# Designing a minibinder for aminoglycoside 6'-N-acetyltransferase

The target is aminoglycoside 6'-N-acetyltransferase from Micromonosporaceae.

Target sequence: MSVELRPLTRADFPALLRWLRADHVRAWWPNVPAALDAVERKYGPRVDGVSATRVFVIEVDGVPAGIVQCYRHADYPVWEKDVGLAGAAGLDYLVGEPDQLGRGVGAAAIGAAVPVAAALYPEVSQVVAVPQAANRGSCRALERAGFTLVAVRDLESDDPSDAGPSAIYSRAAR

Starting binder: GLGPDSPRYNEIAPAFLRWLAKSEEGIARFLEIYRQTKHPEVKKRNLRLFLEALAEHIEELERQ

Backbone model:
Amino acid sequence: MSVELRPLTRADFPALLRWLRADHVRAWWPNVPAALDAVERKYGPRVDGVSATRVFVIEVDGVPAGIVQCYRHADYPVWEKDVGLAGAAGLDYLVGEPDQLGRGVGAAAIGAAVPVAAALYPEVSQVVAVPQAANRGSCRALERAGFTLVAVRDLESDDPSDAGPSAIYSRAAR
Amino acid sequence: GLGPDSPRYNEIAPAFLRWLAKSEEGIARFLEIYRQTKHPEVKKRNLRLFLEALAEHIEELERQ
């Protein structure tokens, strides 16, 4: 099994829409787009490089399976203050294809994303991910990828997908 | 996963705010995000930075 990352393109938007609407994804990934125009509004600027967030497609043996996104925490100071870790890049990910669940794809994708984030943001010393603590699959994937639990914190939210405490995970960037 | 672009936060990086300030479509997009934003600190910061970006853009146009 080969897991690689490549930049998101507009050709990926139909698959991305399908993944974000999947039940196992929207349980944890909020703001489900209704149609391709909503995908374009959120992700088009990221593809075009005008957003601070960079998005990559997870490929399993050359077949698209999900996304990883990376960003510099310093570009989002309110987020950075609430997370409470300095000099960090952030990492969010999903495995969208149901037949790829339970195969270690998440851990492999996270592992591939760390050096990508370090190259994008050479000033950061650590890579951070913040799943809900109840998302045990995501927590296990991060641990398999060498991340360490730093804190469990109840970050403020009125969104049902964010209910309950967040688990803050960190790994050295290099 | 929870991050700065989640519905709870809707935090917008300064470079993207500057890009949004440069067109009627970008301004409309900013207002959509602003109206939906619940986090008080993010809402206030997004607006302040957007207004600064808009003023900066207008000053640039005046110099051309």

All structures and binding effects here are computed rather than measured, so experiments might show something different.

## E11I

The binder's loop residue E11 rests against target Y76 and V78 and hydrogen-bonds to the backbone of V78 and W79. Can isoleucine take its place?

The design is predicted to bind much more weakly than the starting binder, which remains the baseline, the best design so far. No reliable pose emerges, plausibly because a hydrocarbon side chain cannot supply those hydrogen bonds.

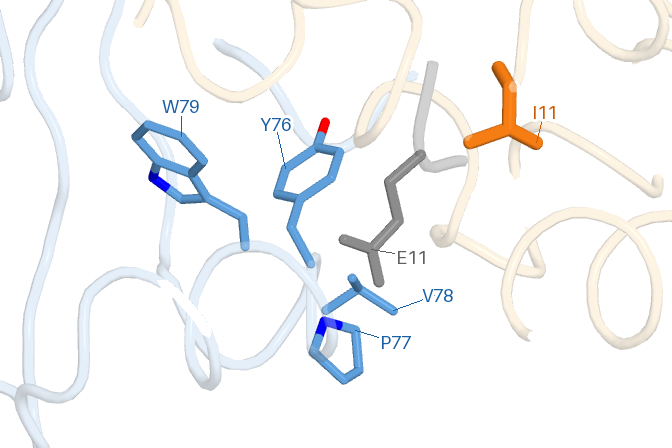
E11I beside target Y76, V78 and W79, with the old side chain gray, the new one orange and target residues blue. Throughout, dashed lines are the polar contacts of just the one model drawn; some don't hold up in repeat predictions, and the text doesn't count them.

## E41Q

In binder helix 3, E41 contacts target V78 and forms a salt bridge with K81. What happens when glutamine removes the charge?

The substitution is computed to be strongly unfavorable. Q41 only grazes V78, the binder shifts, and its P4 leaves target Y71, Y76 and W79. The missing salt bridge alone does not explain so broad a change.

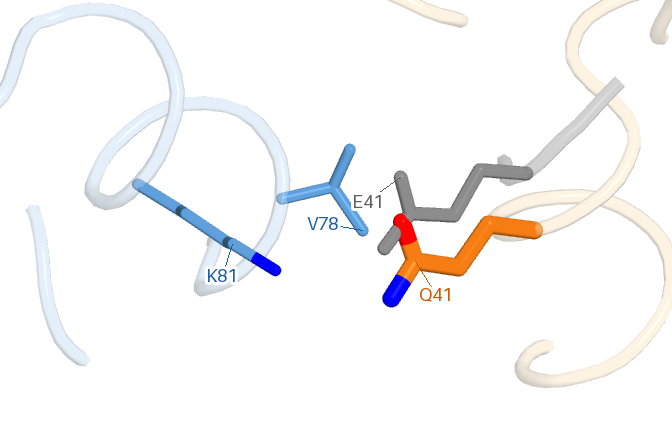
E41Q with target V78 and K81.

## F16E

F16, in binder helix 1, lies against target P45, V50 and S51. How does glutamate compare with the aromatic ring?

This design is a better predicted binder and becomes the baseline. E16 hydrogen-bonds to S51, its backbone bonds to that of V50, and binder W19 gains contact with P45. This patch seems to suit a polar partner.

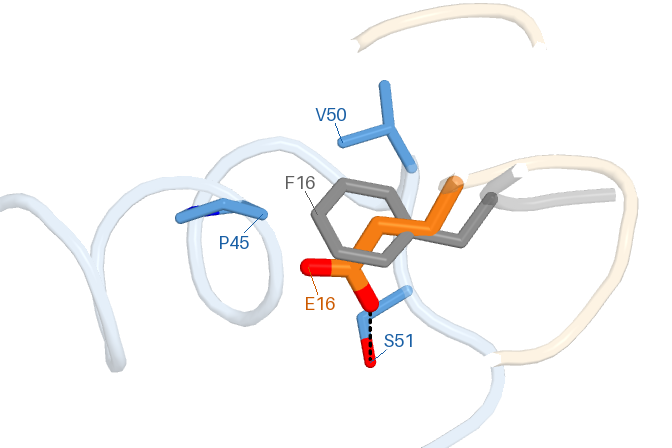
F16E with target P45, V50 and S51.

## G3F

G3, in the binder's opening loop, only brushes target Y71, W79 and D92. What does adding a phenylalanine ring do?

Predicted binding is far weaker, so glycine stays. In a shifted pose, F3 makes slight contact with target K42, while binder L2 loses W79 and V130, and P4 loses Y71. The ring probably cannot fit where glycine sat.

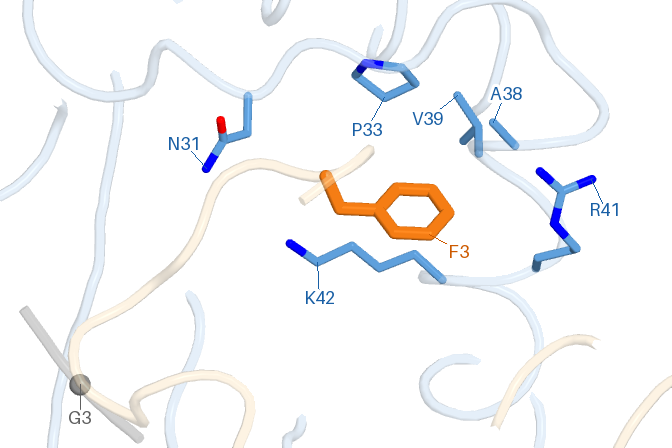
G3F near target N31, R41 and K42, with the old binder laid onto the new pose.

## R29Y

R29, in binder helix 2, sits against target R41, another positive residue. How does tyrosine fare here?

The design is predicted to bind more tightly, and R29Y is carried forward. Y29 keeps the R41 contact, although binder A13 loses target Y76. A neutral ring likely relieves the repulsion while offering arginine a flat surface.

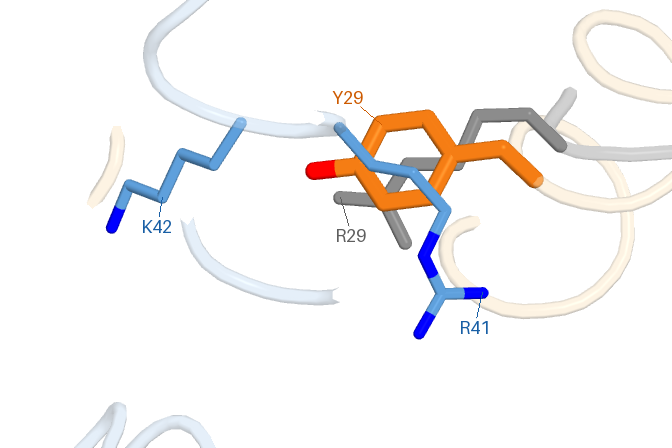
R29Y with target R41 and K42.

## D5L

The binder's loop residue D5 forms salt bridges with target K42 and R46 and hydrogen bonds with Q69 and N31, but lies near the negative D92. Is uncharged leucine a useful trade?

The result is a far poorer predicted binder and is set aside. L5 scarcely reaches K42 and R46, the pose moves, and binder L2 and P4 lose contacts. Aspartate's polar network apparently outweighs any repulsion from D92.

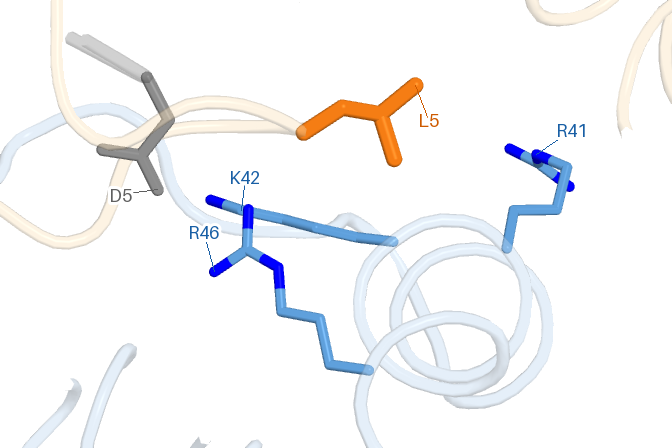
D5L near target R41, K42 and R46, with the old binder laid onto the new pose.

## D5S

Serine is small and can form hydrogen bonds. Can it replace binder D5 among target K42, R46 and Q69?

This substitution is computed to be unfavorable, and D5 stays. S5 finds no stable partner, and the displaced binder loses L2 contacts while its K38 and H39 bond to target D158. Together with leucine, this suggests that the site needs the negative charge.

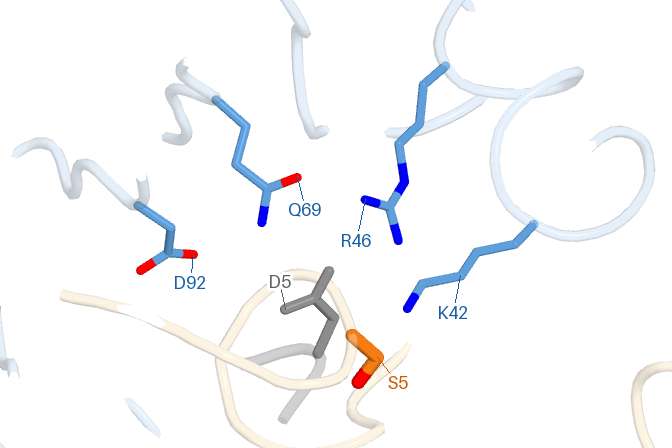
D5S with target K42, R46, Q69 and D92.

## G3S

Binder G3 makes only faint contact with target Y71, W79 and D92. What follows from a side chain as small as serine's?

The design is predicted to bind far more weakly and is dropped. S3 skims target D92, Y93 and S138 in an altered pose, and binder E32 loses its salt bridge to R41. The loop may need glycine's small size or its backbone freedom.

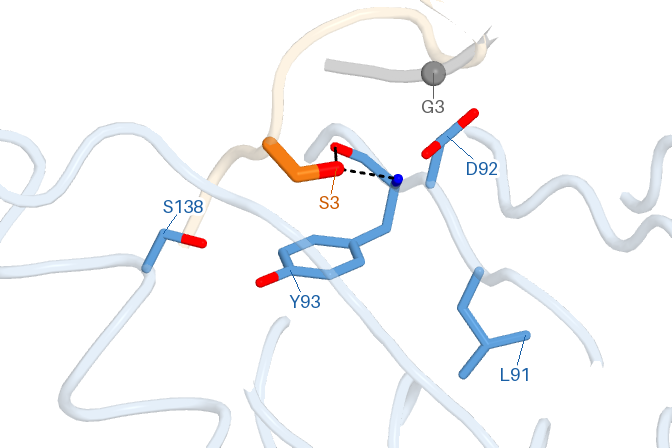
G3S near target D92, Y93 and S138, with the old binder laid onto the new pose.

## R8Y/W19H

Binder loop residue R8 contacts target E156 and hydrogen-bonds to S157 and the L155 backbone, while W19 in helix 1 covers target P45 and V50. What do tyrosine at 8 and histidine at 19 do together?

They give a better predicted binder, the new baseline. Y8 lies against E156 and hydrogen-bonds to D158, and H19 retains V50. Binder Y9 picks up the L155 backbone, A13 regains Y76, and L2 trades W79 and V130 for W29. The loop may be better seated, but neither substitution can be credited alone.

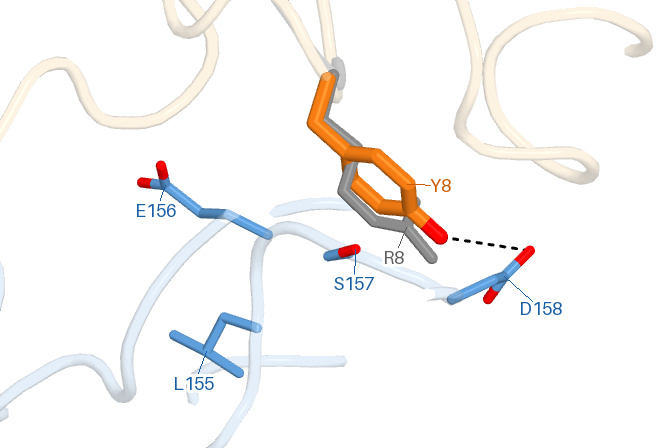
R8Y with target L155, E156, S157 and D158.

## V42N

V42, in binder helix 3, meets target V78. Does polar asparagine suit that spot?

Weaker binding is predicted, so valine stays. N42 still touches V78, but binder A13, E32 and E41 each lose a contact. The target's valine probably prefers a nonpolar neighbor, since it offers an amide no side-chain hydrogen bond.

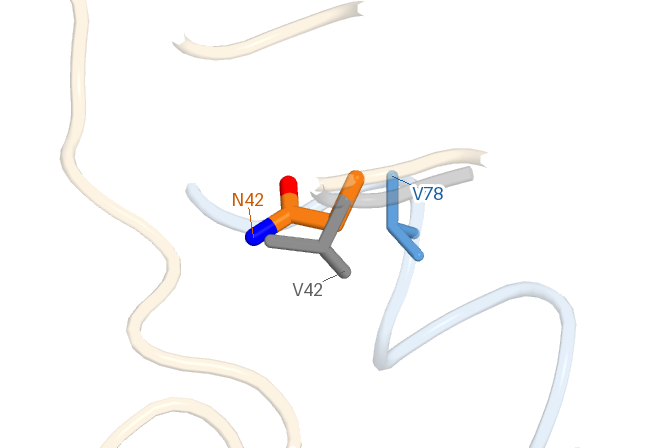
V42N with target V78.

## L2F

Near the binder's N terminus, loop residue L2 leans on target W29. Does an aromatic side chain make a difference?

Predicted binding is about the same, and the baseline stands. F2 also meets W29, so either side chain seems adequate. Elsewhere, binder K38 gains a hydrogen bond to target S161 while Y9 loses its bond to L155.

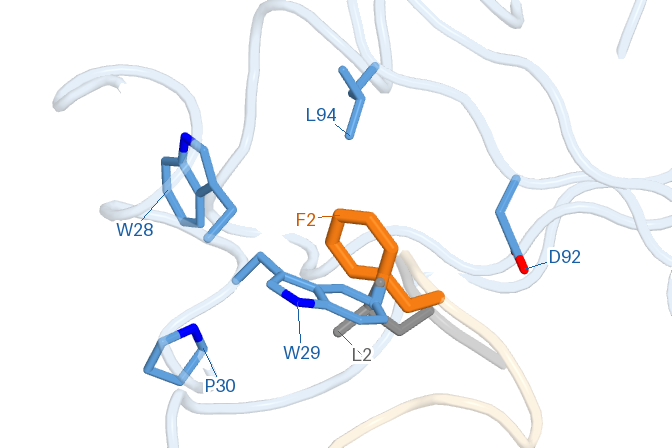
L2F with target W28, W29 and P30.

## G3I

Binder G3 still hardly engages target Y71, W79 and D92. What does branched, hydrophobic isoleucine bring?

It is computed to be highly unfavorable and is not kept. I3 nestles against target D92, Y93, P131 and L142, and binder L2 gains contacts too, but the pose changes and P4 leaves Y71, Y76 and W79. The new contacts apparently cannot make up for unseating the loop.

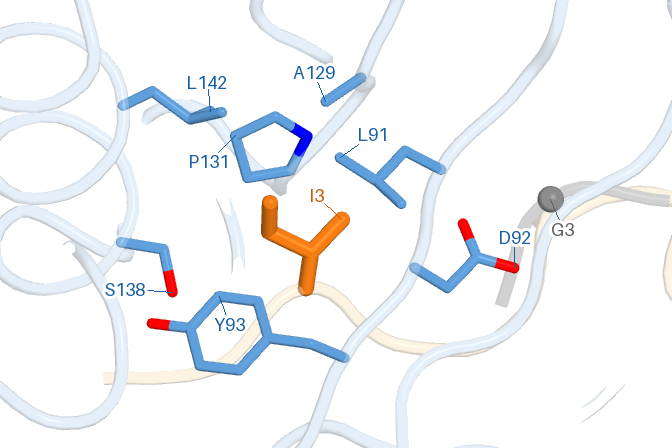
G3I near target D92, Y93, P131 and L142, with the old binder laid onto the new pose.

## G3A/E16A

Binder G3 lightly touches target Y71, W79 and D92, while E16 contacts P45 and hydrogen-bonds to V50 and S51. What if both become alanine?

The pair makes a much poorer predicted binder and is discarded. A3 meets W79, A16 keeps only the backbone bond to V50, and binder Y9 and E32 lose contacts. Losing either the glycine or the S51 bond could matter, and this design cannot separate them.

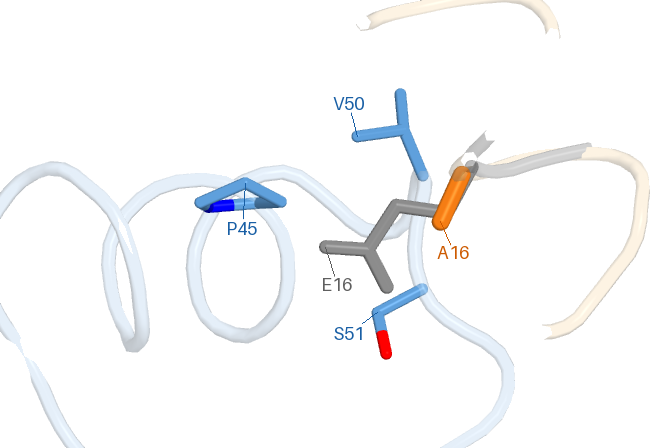
E16A with target P45, V50 and S51.

## E41Q on the current baseline

Binder E41 still contacts target V78 and pairs with K81. How does glutamine fare with R8Y/F16E/W19H/R29Y in place?

This time predicted binding is essentially unchanged, and the baseline keeps E41. Q41 again only grazes V78, but the pose holds. The intervening substitutions may make the salt bridge dispensable, a reminder that an outcome depends on the surrounding design.

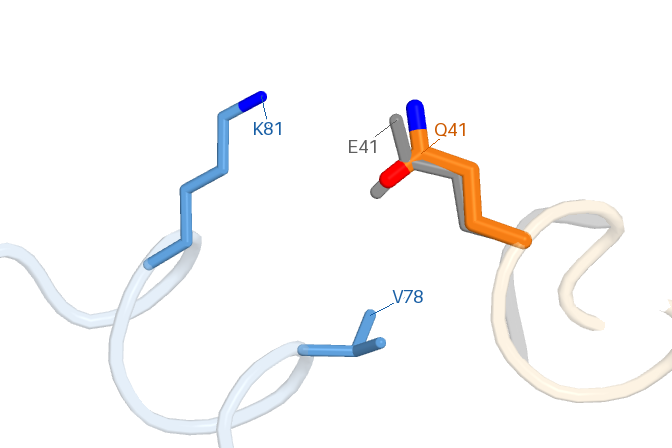
E41Q beside target V78 and K81.

## L2Q

Binder L2 offers target W29 a hydrophobic contact. What changes with polar glutamine?

The substitution is computed to be roughly neutral, so leucine remains. Q2 preserves the W29 contact and adds a hydrogen bond to target N31. That bond may only repay the cost of taking the amide out of water.

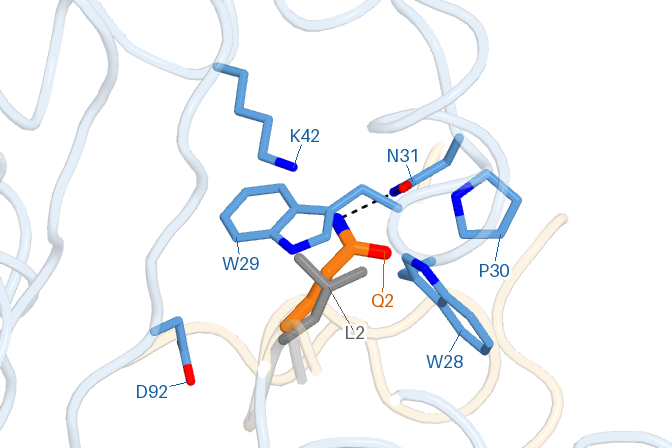
L2Q with target W29, P30 and N31.

## Y8W/R45Y

Binder Y8 touches target E156 and hydrogen-bonds to D158, while R45 in helix 3 rests on target P77. How do tryptophan at 8 and tyrosine at 45 compare?

The design is predicted to bind more weakly, and neither is adopted. W8 spans E156 to D158 without the hydrogen bond, Y45 reaches P77 and V78, and binder E16 loses target P45. The missing bond may contribute, but either substitution could be responsible.

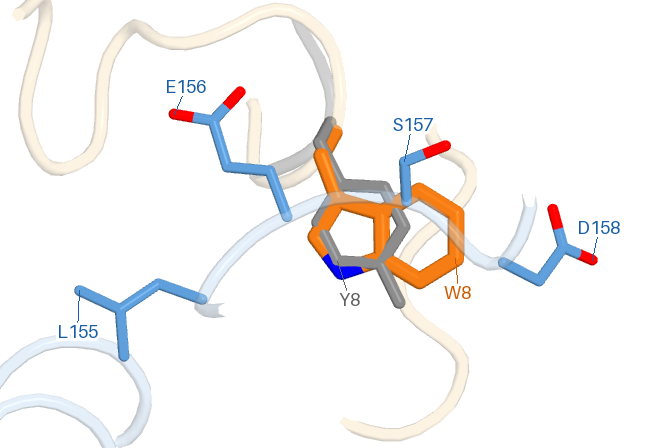
Y8W with target E156, S157 and D158.

## E11D/E41A

Binder E11 contacts target Y76 and bonds to the backbone of V78 and W79, while E41 meets V78 and K81. What comes of shortening both?

The combination is computed to be unfavorable, leaving the baseline intact. D11 retains only Y76, A41 only V78, and binder Y9 loses its packing against target D82. Since this baseline tolerates losing the charge at 41, aspartate's shorter reach is the likelier cause, though it is not tested alone.

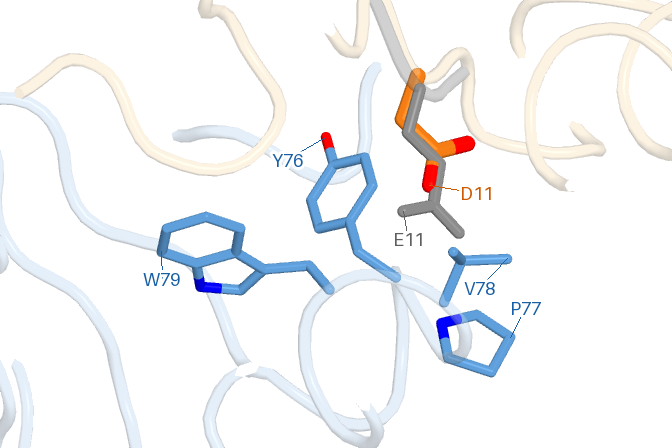
E11D with target Y76, V78 and W79.

## A13E

The binder's loop residue A13 touches target Y76. What does a longer, charged glutamate do?

Predicted binding hardly moves, and alanine is retained. E13 adds contacts with target S51 and A52, including a hydrogen bond to the A52 backbone, but binder E16 loses packing against P45 and S51. The gains and losses may cancel.

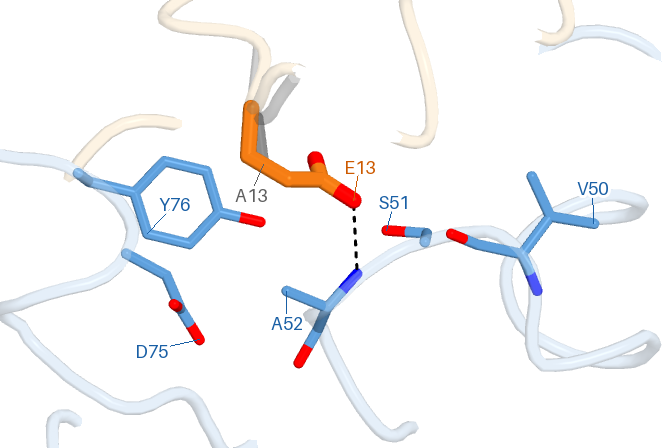
A13E with target S51, A52 and Y76.

## The final design and what the target favors

The best design carries R8Y/F16E/W19H/R29Y and is a far better predicted binder than the start, with a confidently modelled interface.

Final binder: GLGPDSPYYNEIAPAELRHLAKSEEGIAYFLEIYRQTKHPEVKKRNLRLFLEALAEHIEELERQ

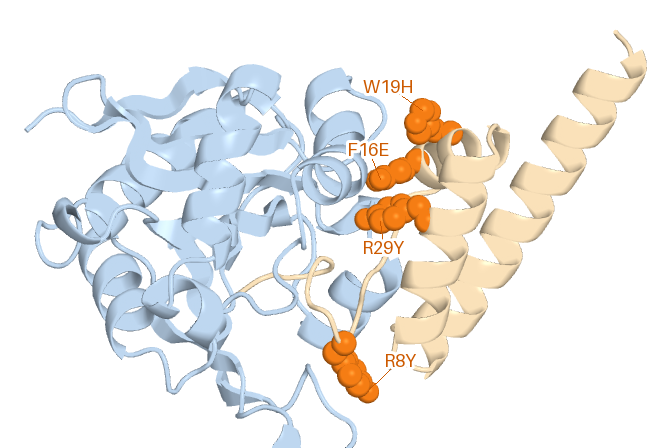
The final complex, with the target pale blue, the binder pale orange and side chains that differ from the start as orange spheres.

The predictions favor a binder anchored by its opening loop: glycine at 3, P4 against target Y71, Y76 and W79, aspartate at 5 for K42 and R46, and glutamate at 11 to reach the backbone of V78 and W79. Binder Y9 also bonds to target D82, though neither it nor P4 is varied here.

Along the binder's helices, they favor glutamate at 16 beside target S51, neutral tyrosine at 29 facing R41, and nonpolar valine at 42 against V78. Binder Y8 and H19 are supported as a pair. Positions 2 and 13 tolerate the substitutions tried, while the charge at 41 appears optional only in the improved design.

The predictions argue against adding a side chain at 3, removing the charge at 5 or 11, placing a positive residue opposite target R41, or gaining contacts at the price of displacing the loop.